# A nanobody at the strand and helix of a ubiquitin-like domain

The surface covered by this nanobody belongs to a ubiquitin-like domain-containing protein from Bacillota. It comprises a β-strand with backbone groups free for hydrogen bonding, the largely hydrophobic face of a neighbouring helix, and a patch formed by the amino terminus and a loop. Every structure and binding verdict here comes from computation, not experiment.

Target sequence: MEKISVTVKIPALGNTYEFIIPNNMSIGNVQNLIIRILNSEYGISNKCTDVTLFDMSDNTALRLECSCAQLGISDGAKLLLI

Starting binder sequence: QVQLVESGGGLVQPGGSLRLSCAASGFTFSKGAMNWVRQPPGKGLEWVSDISSSGSSATYVDSVEGRFTIIRDNDKKMVYLQMTSLKTEDTAVYYCAKDYRDRLPYGYDHEGQGTQVTVSS

The predicted pose of the binder on its target:
């Protein structure tokens, strides 16, 4: 499977994280993957509810039903989770 | 080096059962969560299930809850997916995936070659 590396800024946690994700996974699944990983590492499930993933290059909210490949989001993209 | 090898796929009829296996090597297997993900024909990758490092906590996507069981054996470095009451919509390539990290980047960094499950009458 084809994967991309993305940088995700998460203001609720005060940090930026790098993730490796499949480019054909829907944004909804990507958000859940990020939350599962961070909850496993830091115990954060009660801090990251009702979140939205944004492309920091153009400040657009990413559609949950689309994949990174469909949205043209490539390796090295900078994303925001709020 | 990290290696994950899936097996146990095949052709079954609706209502049938399969057990998928994943043999792991090249990392500290007991340290992180393990996942099953799948790719149906012509569709994107879907998360199916995960299991905590100890095996004490497992979660599932709603569509497989009550039909699939994820199990791990840390001594043998194995992950299994016991699938029952299979439906045609379960047809997919199934991958075992490692998402544990002891350093950046986080995320879904290794998977195997996949094993094909075909549910058809």
């Amino acid at each position: 499977m084809e994967k991309i590396s993305v940088t995700v800024k998460i203001p609720a946690l005060g940090n930026t994280y790098e993730f490796i994700i499949p480019n054909n996974m829907s944004i909804g699944n990507v958000q859940n993957l990020i939350i599962r990983i961070l909850n496993s590492e830091y115990g954060i499930s009660n801090k990251c509810t009702d979140v939205t993933l944004f492309d920091m290059s153009d400040n657009t909210a990413l559609r949950l039903e689309c994949s990174c490949a469909q949205l043209g989001i490539s390796d090295g993209a900078k994303l925001l989770l709020i | 080096q990290v290696q994950l090898v899936e097996s146990g796929g095949g052709l079954v009829q609706p209502g049938g059962s399969l057990r998928l296996s994943c043999a792991a090597s090249g990392f500290t297997f007991s340290k992180g969560a393990m996942n099953w993900v799948r790719q149906p024909p012509g569709k994107g990758l879907e998360w199916v299930s995960d299991i905590s490092s100890s095996g004490s906590s497992a979660t599932y996507v709603d569509s497989v809850e009550g039909r699939f069981t994820i199990i791990r054996d840390n001594d043998k470095k194995m992950v299994y997916l016991q699938m029952t009451s299979l439906k045609t919509e379960d047809t997919a390539v199934y991958y075992c995936a490692k998402d544990y990290r002891d350093r950046l980047p986080y995320g879904y960094d290794h998977e195997g070659q996949g094993t094909q499950v075909t549910v058809s009458s």

Residues are numbered sequentially along each chain, not by an antibody scheme. In the starting model, the binder's third hypervariable loop (CDR3) pairs with the target strand: binder Tyr106 and Tyr108 form main-chain hydrogen bonds in the stretch from target Glu18 to Ile20. Elsewhere, binder Leu45 lies against target Met1, Pro22 and Met25, and binder Glu111 forms a salt bridge with target Lys3.

Each candidate is made from, and compared with, the best design so far, called the template.

## 1. D50L/Y108F

Binder Asp50 only grazes target Arg36, while binder Tyr108 bonds to the backbone of target Ile20 and rests against Pro22 and Leu33. D50L/Y108F makes predicted binding weaker, and the starting design remains the template.

The candidate has no reliable modelled pose, so contacts cannot explain the loss. One substitution removes a charge and the other a hydroxyl, and their effects cannot be separated.

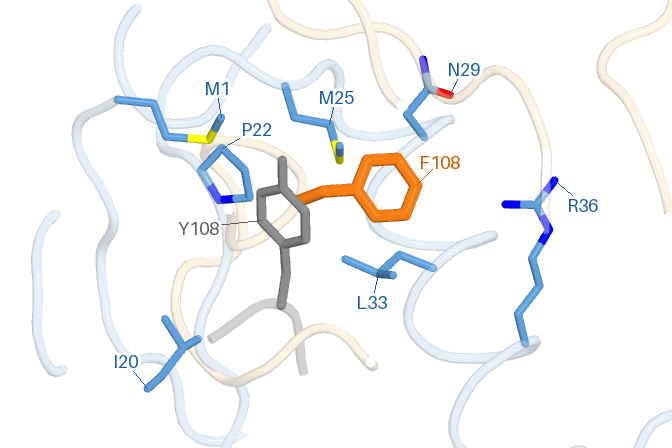
Y108F, laid onto the template's pose near target Ile20, Pro22 and Leu33, with the old side chain gray, the new one orange and target residues blue. Here and below, any dashes link polar atoms that lie close in one sampled model; a bond that most other predictions lack is treated as absent in the text.

## 2. G107Y

Binder Gly107 makes only glancing contact with target Phe19, Ile20 and Ile37. G107Y is predicted to make the nanobody bind the target worse, and is set aside.

No dependable pose emerges. Because this glycine lies between two residues bonded to the target backbone, an aromatic ring may have nowhere to go without displacing them.

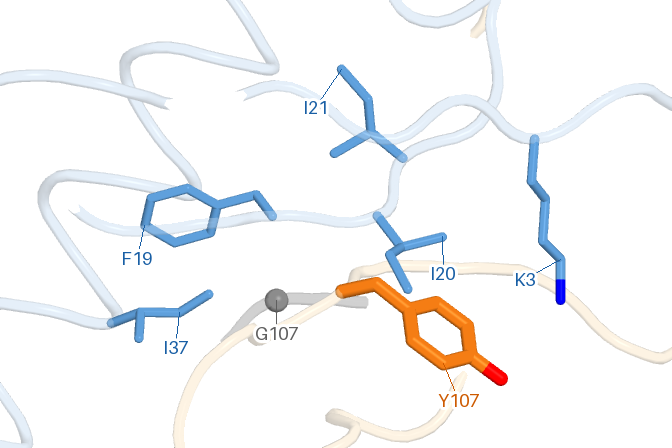
G107Y beside target Phe19, Ile20 and Ile37.

## 3. P105V/Y108L

Binder Pro105 lies over target Glu18 and Ile20, and binder Tyr108 reaches target Pro22 and Leu33. As a variant of the template, P105V/Y108L is a stronger predicted binder, and it becomes the new template.

Val105 keeps the proline's partners. Leu108 retains the backbone bond to target Ile20 and the contact with Leu33, but leaves Pro22. Binder Tyr100 now meets target Ile20, and binder Leu104 rests on target Tyr17 while bonding to the backbone of Glu18. Valine favors extended conformations and may help lengthen the strand pairing, while leucine may fit more easily by the helix. Neither can be credited alone.

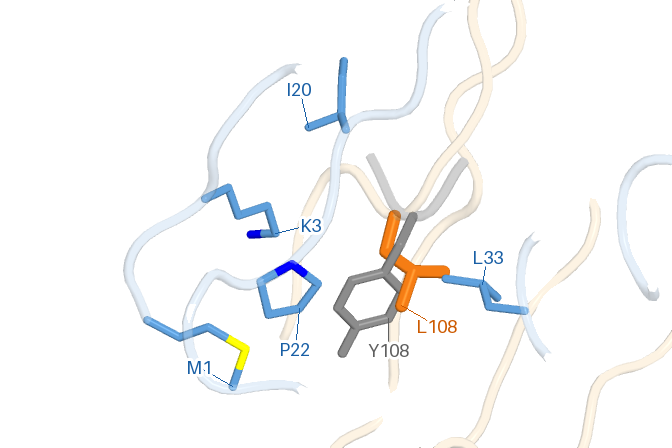
Y108L among target Ile20, Pro22 and Leu33.

## 4. Y106F

In the template, binder Tyr106 sits between Tyr17 and Phe19 of the target strand and Ile37, Leu38, Glu41 and Tyr42 of the target helix, with a hydrogen bond to Tyr42. Y106F makes computed binding stronger and is carried forward.

Phe106 keeps all these neighbours and the backbone bonds to target Glu18 and Ile20, losing only the hydrogen bond to Tyr42. In such a hydrophobic site, that bond probably fails to repay the cost of taking a hydroxyl out of water.

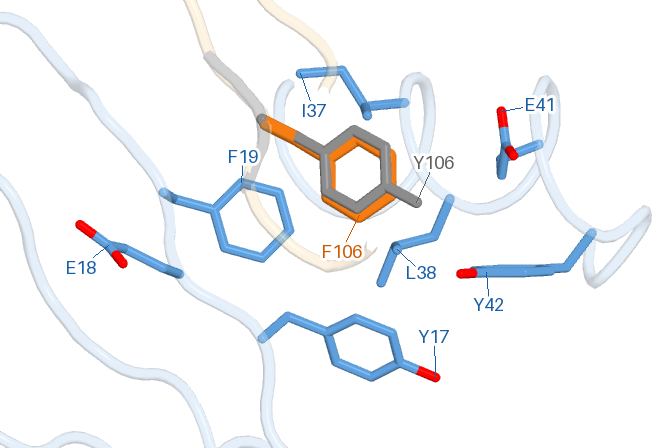
Y106F surrounded by target Tyr17, Phe19, Ile37, Leu38, Glu41 and Tyr42.

## 5. V105K/F106P

Binder Val105 covers target Glu18 and Ile20, and binder Phe106 bonds to their backbone while setting its ring against the helix. V105K/F106P is expected to make the nanobody bind far worse, so the template stands.

The candidate cannot be placed with confidence. Proline is the likelier culprit, since it lacks both the aromatic ring and the amide hydrogen used in strand pairing, but this pair does not isolate it.

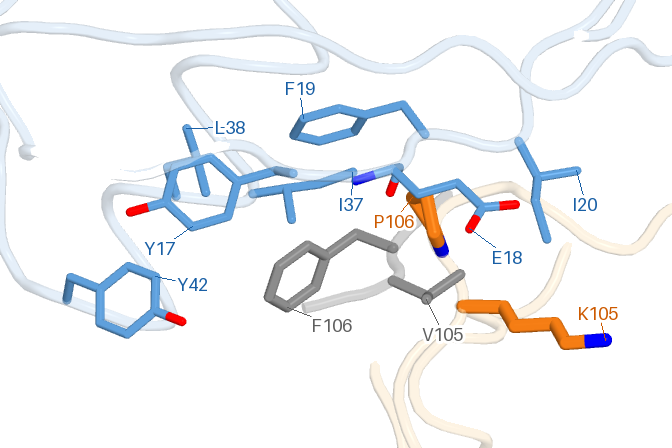
V105K/F106P, laid onto the template's pose beside target Glu18, Phe19, Ile20, Ile37 and Tyr42.

## 6. R101F/G107L

Binder Arg101 forms a salt bridge with target Glu41, and binder Gly107 brushes target Ile20 and Ile37. Relative to the template, R101F/G107L is a far weaker predicted binder and is not kept.

Its position on the target is uncertain. Phenylalanine cannot form the salt bridge, and leucine may crowd the space between strand and helix; either or both could be responsible.

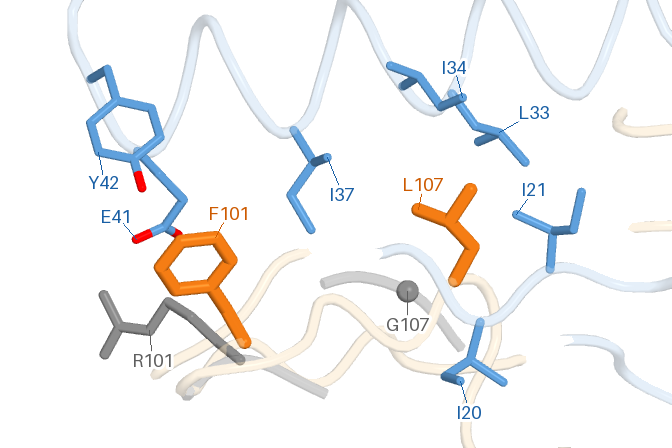
R101F/G107L with target Ile20, Leu33, Ile37, Glu41 and Tyr42.

## 7. Y100M

Binder Tyr100 leans on Ile20 of the target strand. Y100M makes modelled binding weaker, and the tyrosine stays.

Met100 still touches target Ile20, so the contacts do not account for the difference. A rigid ring may simply cover the isoleucine better than a flexible chain does.

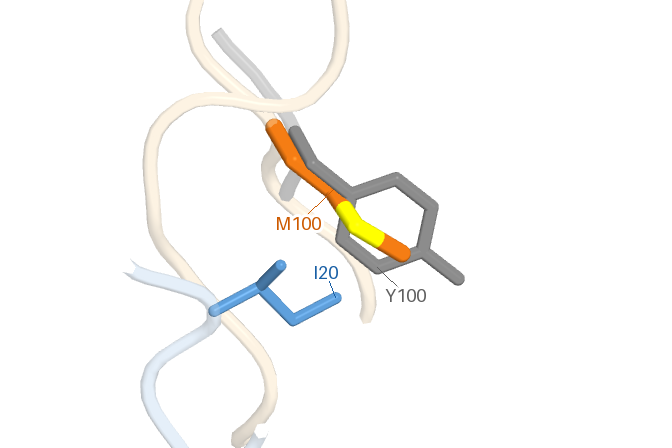
Y100M next to target Ile20.

## 8. D109Y

Binder Asp109 makes a backbone hydrogen bond with target Lys3. D109Y is predicted to make the nanobody bind far worse, leaving the template unchanged.

Tyr109 loses that bond and only skims the lysine, and added contact between binder Arg101 and target Glu41 does not compensate. A small acidic residue plausibly suits the neighbourhood of a positive charge better than a bulky neutral one.

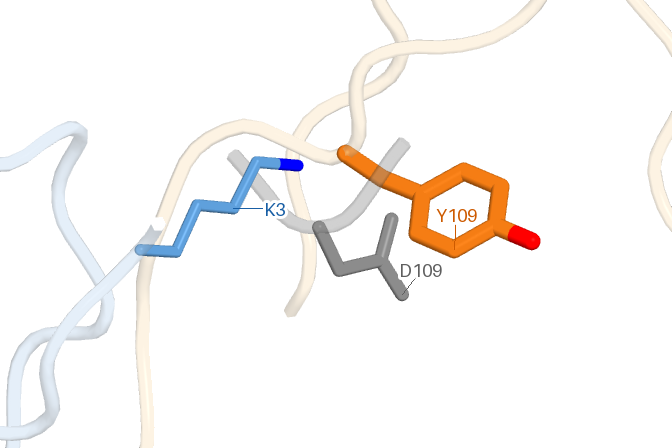
D109Y next to target Lys3.

## 9. G107W

Binder Gly107, in marginal contact with target Ile20 and Ile37, is exchanged for the largest amino acid. G107W is computed to be a far weaker binder than the template and is dropped.

No trustworthy arrangement of the complex results. As with tyrosine, the likely difficulty is lack of room beside the paired backbones.

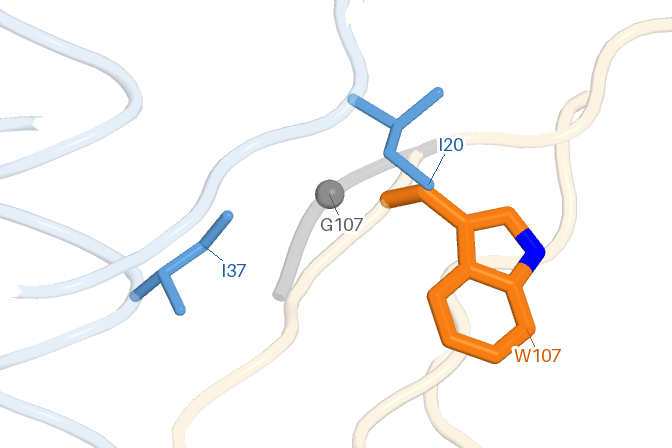
G107W with target Ile20 and Ile37.

## 10. F106Q

The ring of binder Phe106 lies among target Tyr17, Phe19, Ile37, Leu38, Glu41 and Tyr42. F106Q makes predicted binding far weaker, and phenylalanine is retained.

The model yields no convincing pose. Glutamine could in principle make the same backbone bonds, which points to the side chain: a polar amide is probably a poor replacement for a ring in this hydrophobic site.

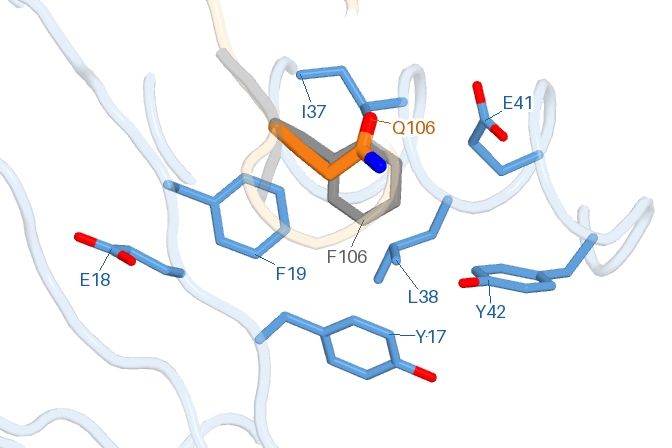
F106Q among target Tyr17, Phe19, Ile37, Leu38, Glu41 and Tyr42.

## 11. L104Q

Binder Leu104 rests on target Tyr17 and bonds to the backbone of target Glu18. L104Q is expected to make the nanobody bind far worse and is not adopted.

Gln104 preserves both interactions, and binder Arg101 gains contact with target Glu41, so the pattern of contacts leaves the loss unexplained. Their quality may matter, with leucine offering the tyrosine ring a better nonpolar partner.

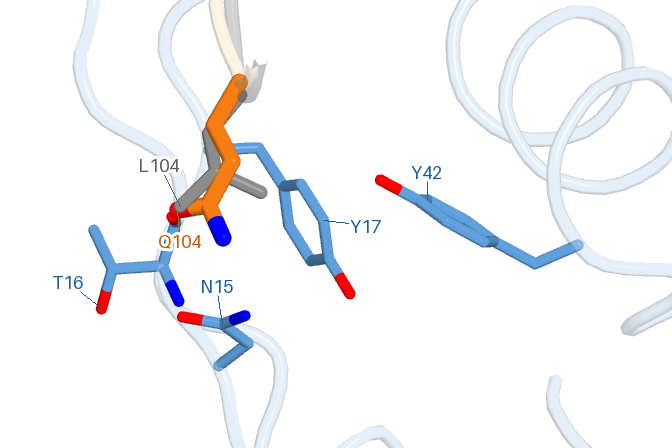
L104Q near target Asn15, Thr16, Tyr17 and Tyr42.

## 12. G107K

Binder Gly107, just within reach of target Ile20 and Ile37, receives a flexible, charged side chain. As a variant of the template, G107K is a far weaker predicted binder, and glycine stays.

The binding geometry is unresolved. A charge is likely unwelcome between isoleucines, but since neutral replacements also lose, limited space or a backbone shape that favors glycine is the more general explanation.

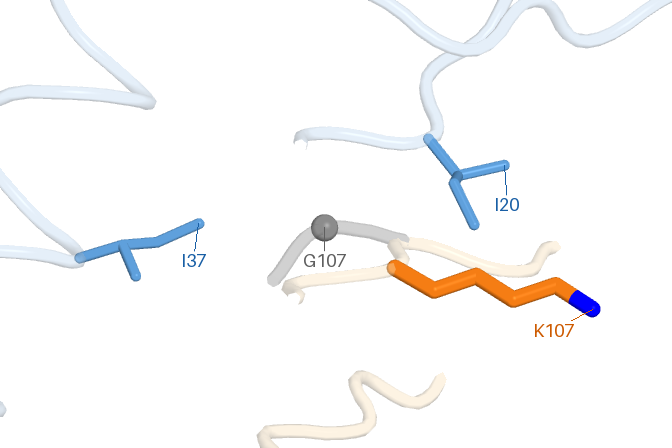
G107K with target Ile20 and Ile37.

## 13. Y100F/L108K

Binder Tyr100 touches target Ile20, while binder Leu108 bonds to that residue's backbone and meets target Leu33. Y100F/L108K makes computed binding far weaker, and neither substitution is kept.

There is no reliable pose to inspect. Placing a charge against target Leu33 seems more disruptive than removing a hydroxyl at binder position 100, although neither change is tested alone.

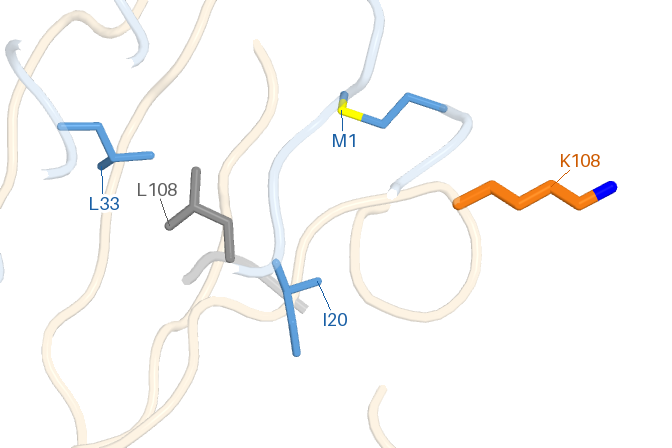
L108K, laid onto the template's pose near target Met1, Ile20 and Leu33.

## 14. L104H

Binder Leu104, the partner of target Tyr17 and the Glu18 backbone, is replaced by a polar aromatic residue. L104H is predicted to make the nanobody bind worse, so leucine remains.

His104 keeps both interactions, and again the contacts alone give no explanation. The loss is milder than with glutamine, consistent with a ring partly replacing leucine's nonpolar surface.

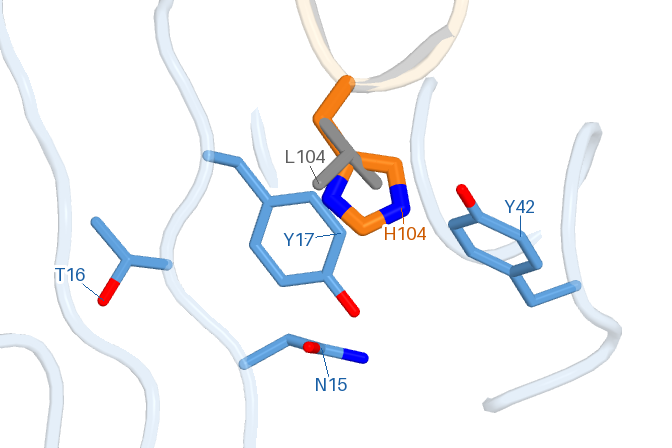
L104H near target Asn15, Thr16, Tyr17 and Tyr42.

## 15. F106L/D109Y

Binder Phe106 spans the target's strand and helix, and binder Asp109 hydrogen-bonds with target Lys3. F106L/D109Y is modelled as a far weaker binder than the template and does not replace it.

Leu106 keeps the backbone bonds and touches target Phe19, Ile37 and Glu41, but no longer reaches Tyr17, Leu38 or Tyr42. Binder Tyr109 lies against target Lys3 without the hydrogen bond. Binder His110 takes over from Glu111 against target Met1, and binder Arg101 adds contact with target Glu41. Leucine may underfill its site, but D109Y alone already causes a large loss, so the cost of F106L is unknown.

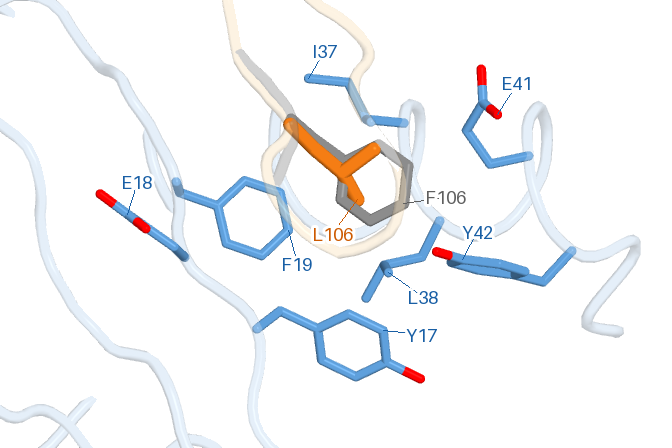
F106L among target Tyr17, Phe19, Ile37, Leu38, Glu41 and Tyr42.

## 16. L108Y/H110D

Binder Leu108 engages target Leu33 and the Ile20 backbone, whereas binder His110 scarcely reaches target Lys3. L108Y/H110D makes predicted binding far weaker, and the template is kept.

Tyr108 preserves the leucine's interactions and regains target Pro22. Asp110 has no consistent partner, and binder Leu45 loses contact with target Met25. The larger ring may disturb the neighbouring framework patch, which would agree with candidate 3, but the added negative charge could also contribute.

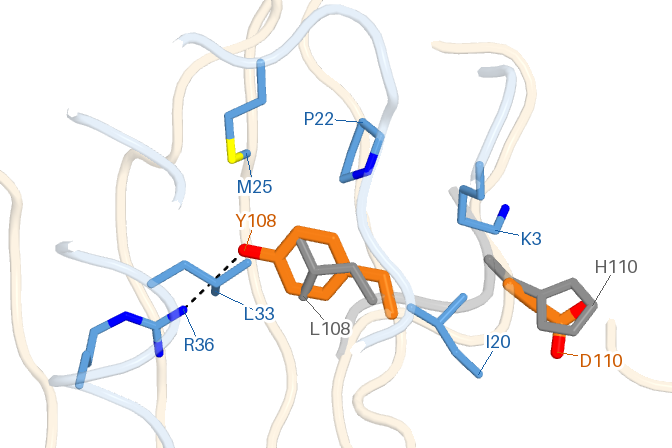
L108Y/H110D with target Lys3, Ile20, Pro22, Met25 and Leu33.

## 17. D50N/V105K

Binder Asp50 lies at the fringe of the interface by target Arg36, and binder Val105 covers target Glu18 and Ile20. D50N/V105K is predicted to make the nanobody bind better, and both substitutions enter the template.

Lys105 keeps the valine's contacts and adds a salt bridge to target Glu18. Asn50 makes no lasting contact, and binder Phe106 loses touch with target Tyr17. The salt bridge is a plausible source of the gain, though D50N may share in it. The result also strengthens the suspicion that proline causes the loss in candidate 5.

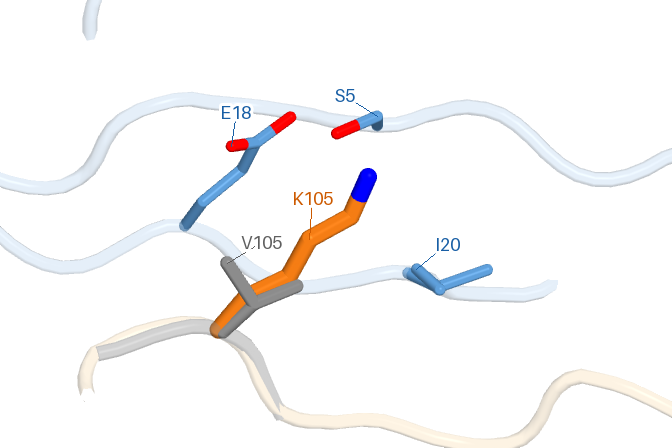
V105K beside target Ser5, Glu18 and Ile20.

## The resulting design and the target's preferences

Candidate 17 is the best of the series and is predicted to bind far better than the starting design, with a confidently modelled interface. Its net substitutions are D50N/P105K/Y106F/Y108L.

Final binder sequence: QVQLVESGGGLVQPGGSLRLSCAASGFTFSKGAMNWVRQPPGKGLEWVSNISSSGSSATYVDSVEGRFTIIRDNDKKMVYLQMTSLKTEDTAVYYCAKDYRDRLKFGLDHEGQGTQVTVSS

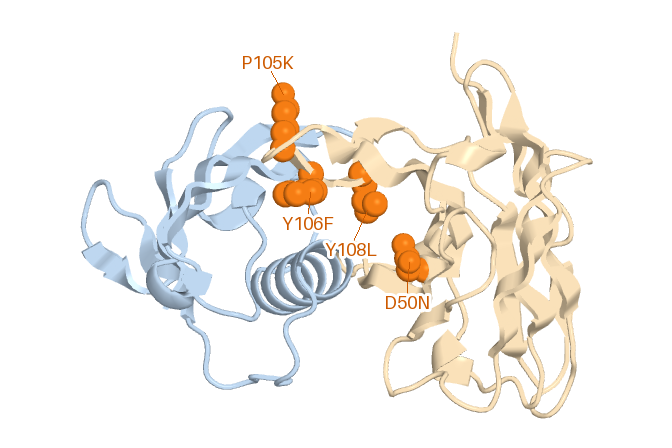
The whole final complex, with the target pale blue, the binder pale orange and side chains that differ from the start as orange spheres.

The predictions favor a binder whose CDR3 pairs with the target strand, with the backbone at binder positions 104, 106 and 108 bonded to target Glu18 and Ile20. Hydrophobic side chains do best at these alternating positions: leucine at 104 against target Tyr17, phenylalanine at 106 between target Phe19 and the helix, and leucine at 108 against target Leu33, although that last choice is only tested in pairs. Binder position 107 is best left as glycine, and tyrosine is preferred to methionine at 100.

Around this core, the favored design matches charges, pairing binder Arg101, Lys105 and Glu111 with target Glu41, Glu18 and Lys3, respectively. Binder Leu45, Trp47 and Tyr95 supply framework contacts, but alternatives there are untested.

The predictions argue against bulky residues at binder position 107, polar replacements at 104 or 106, and tyrosine in place of Asp109. Proline at 106 and lysine at 108 also appear unfavorable, on the less direct evidence of paired substitutions.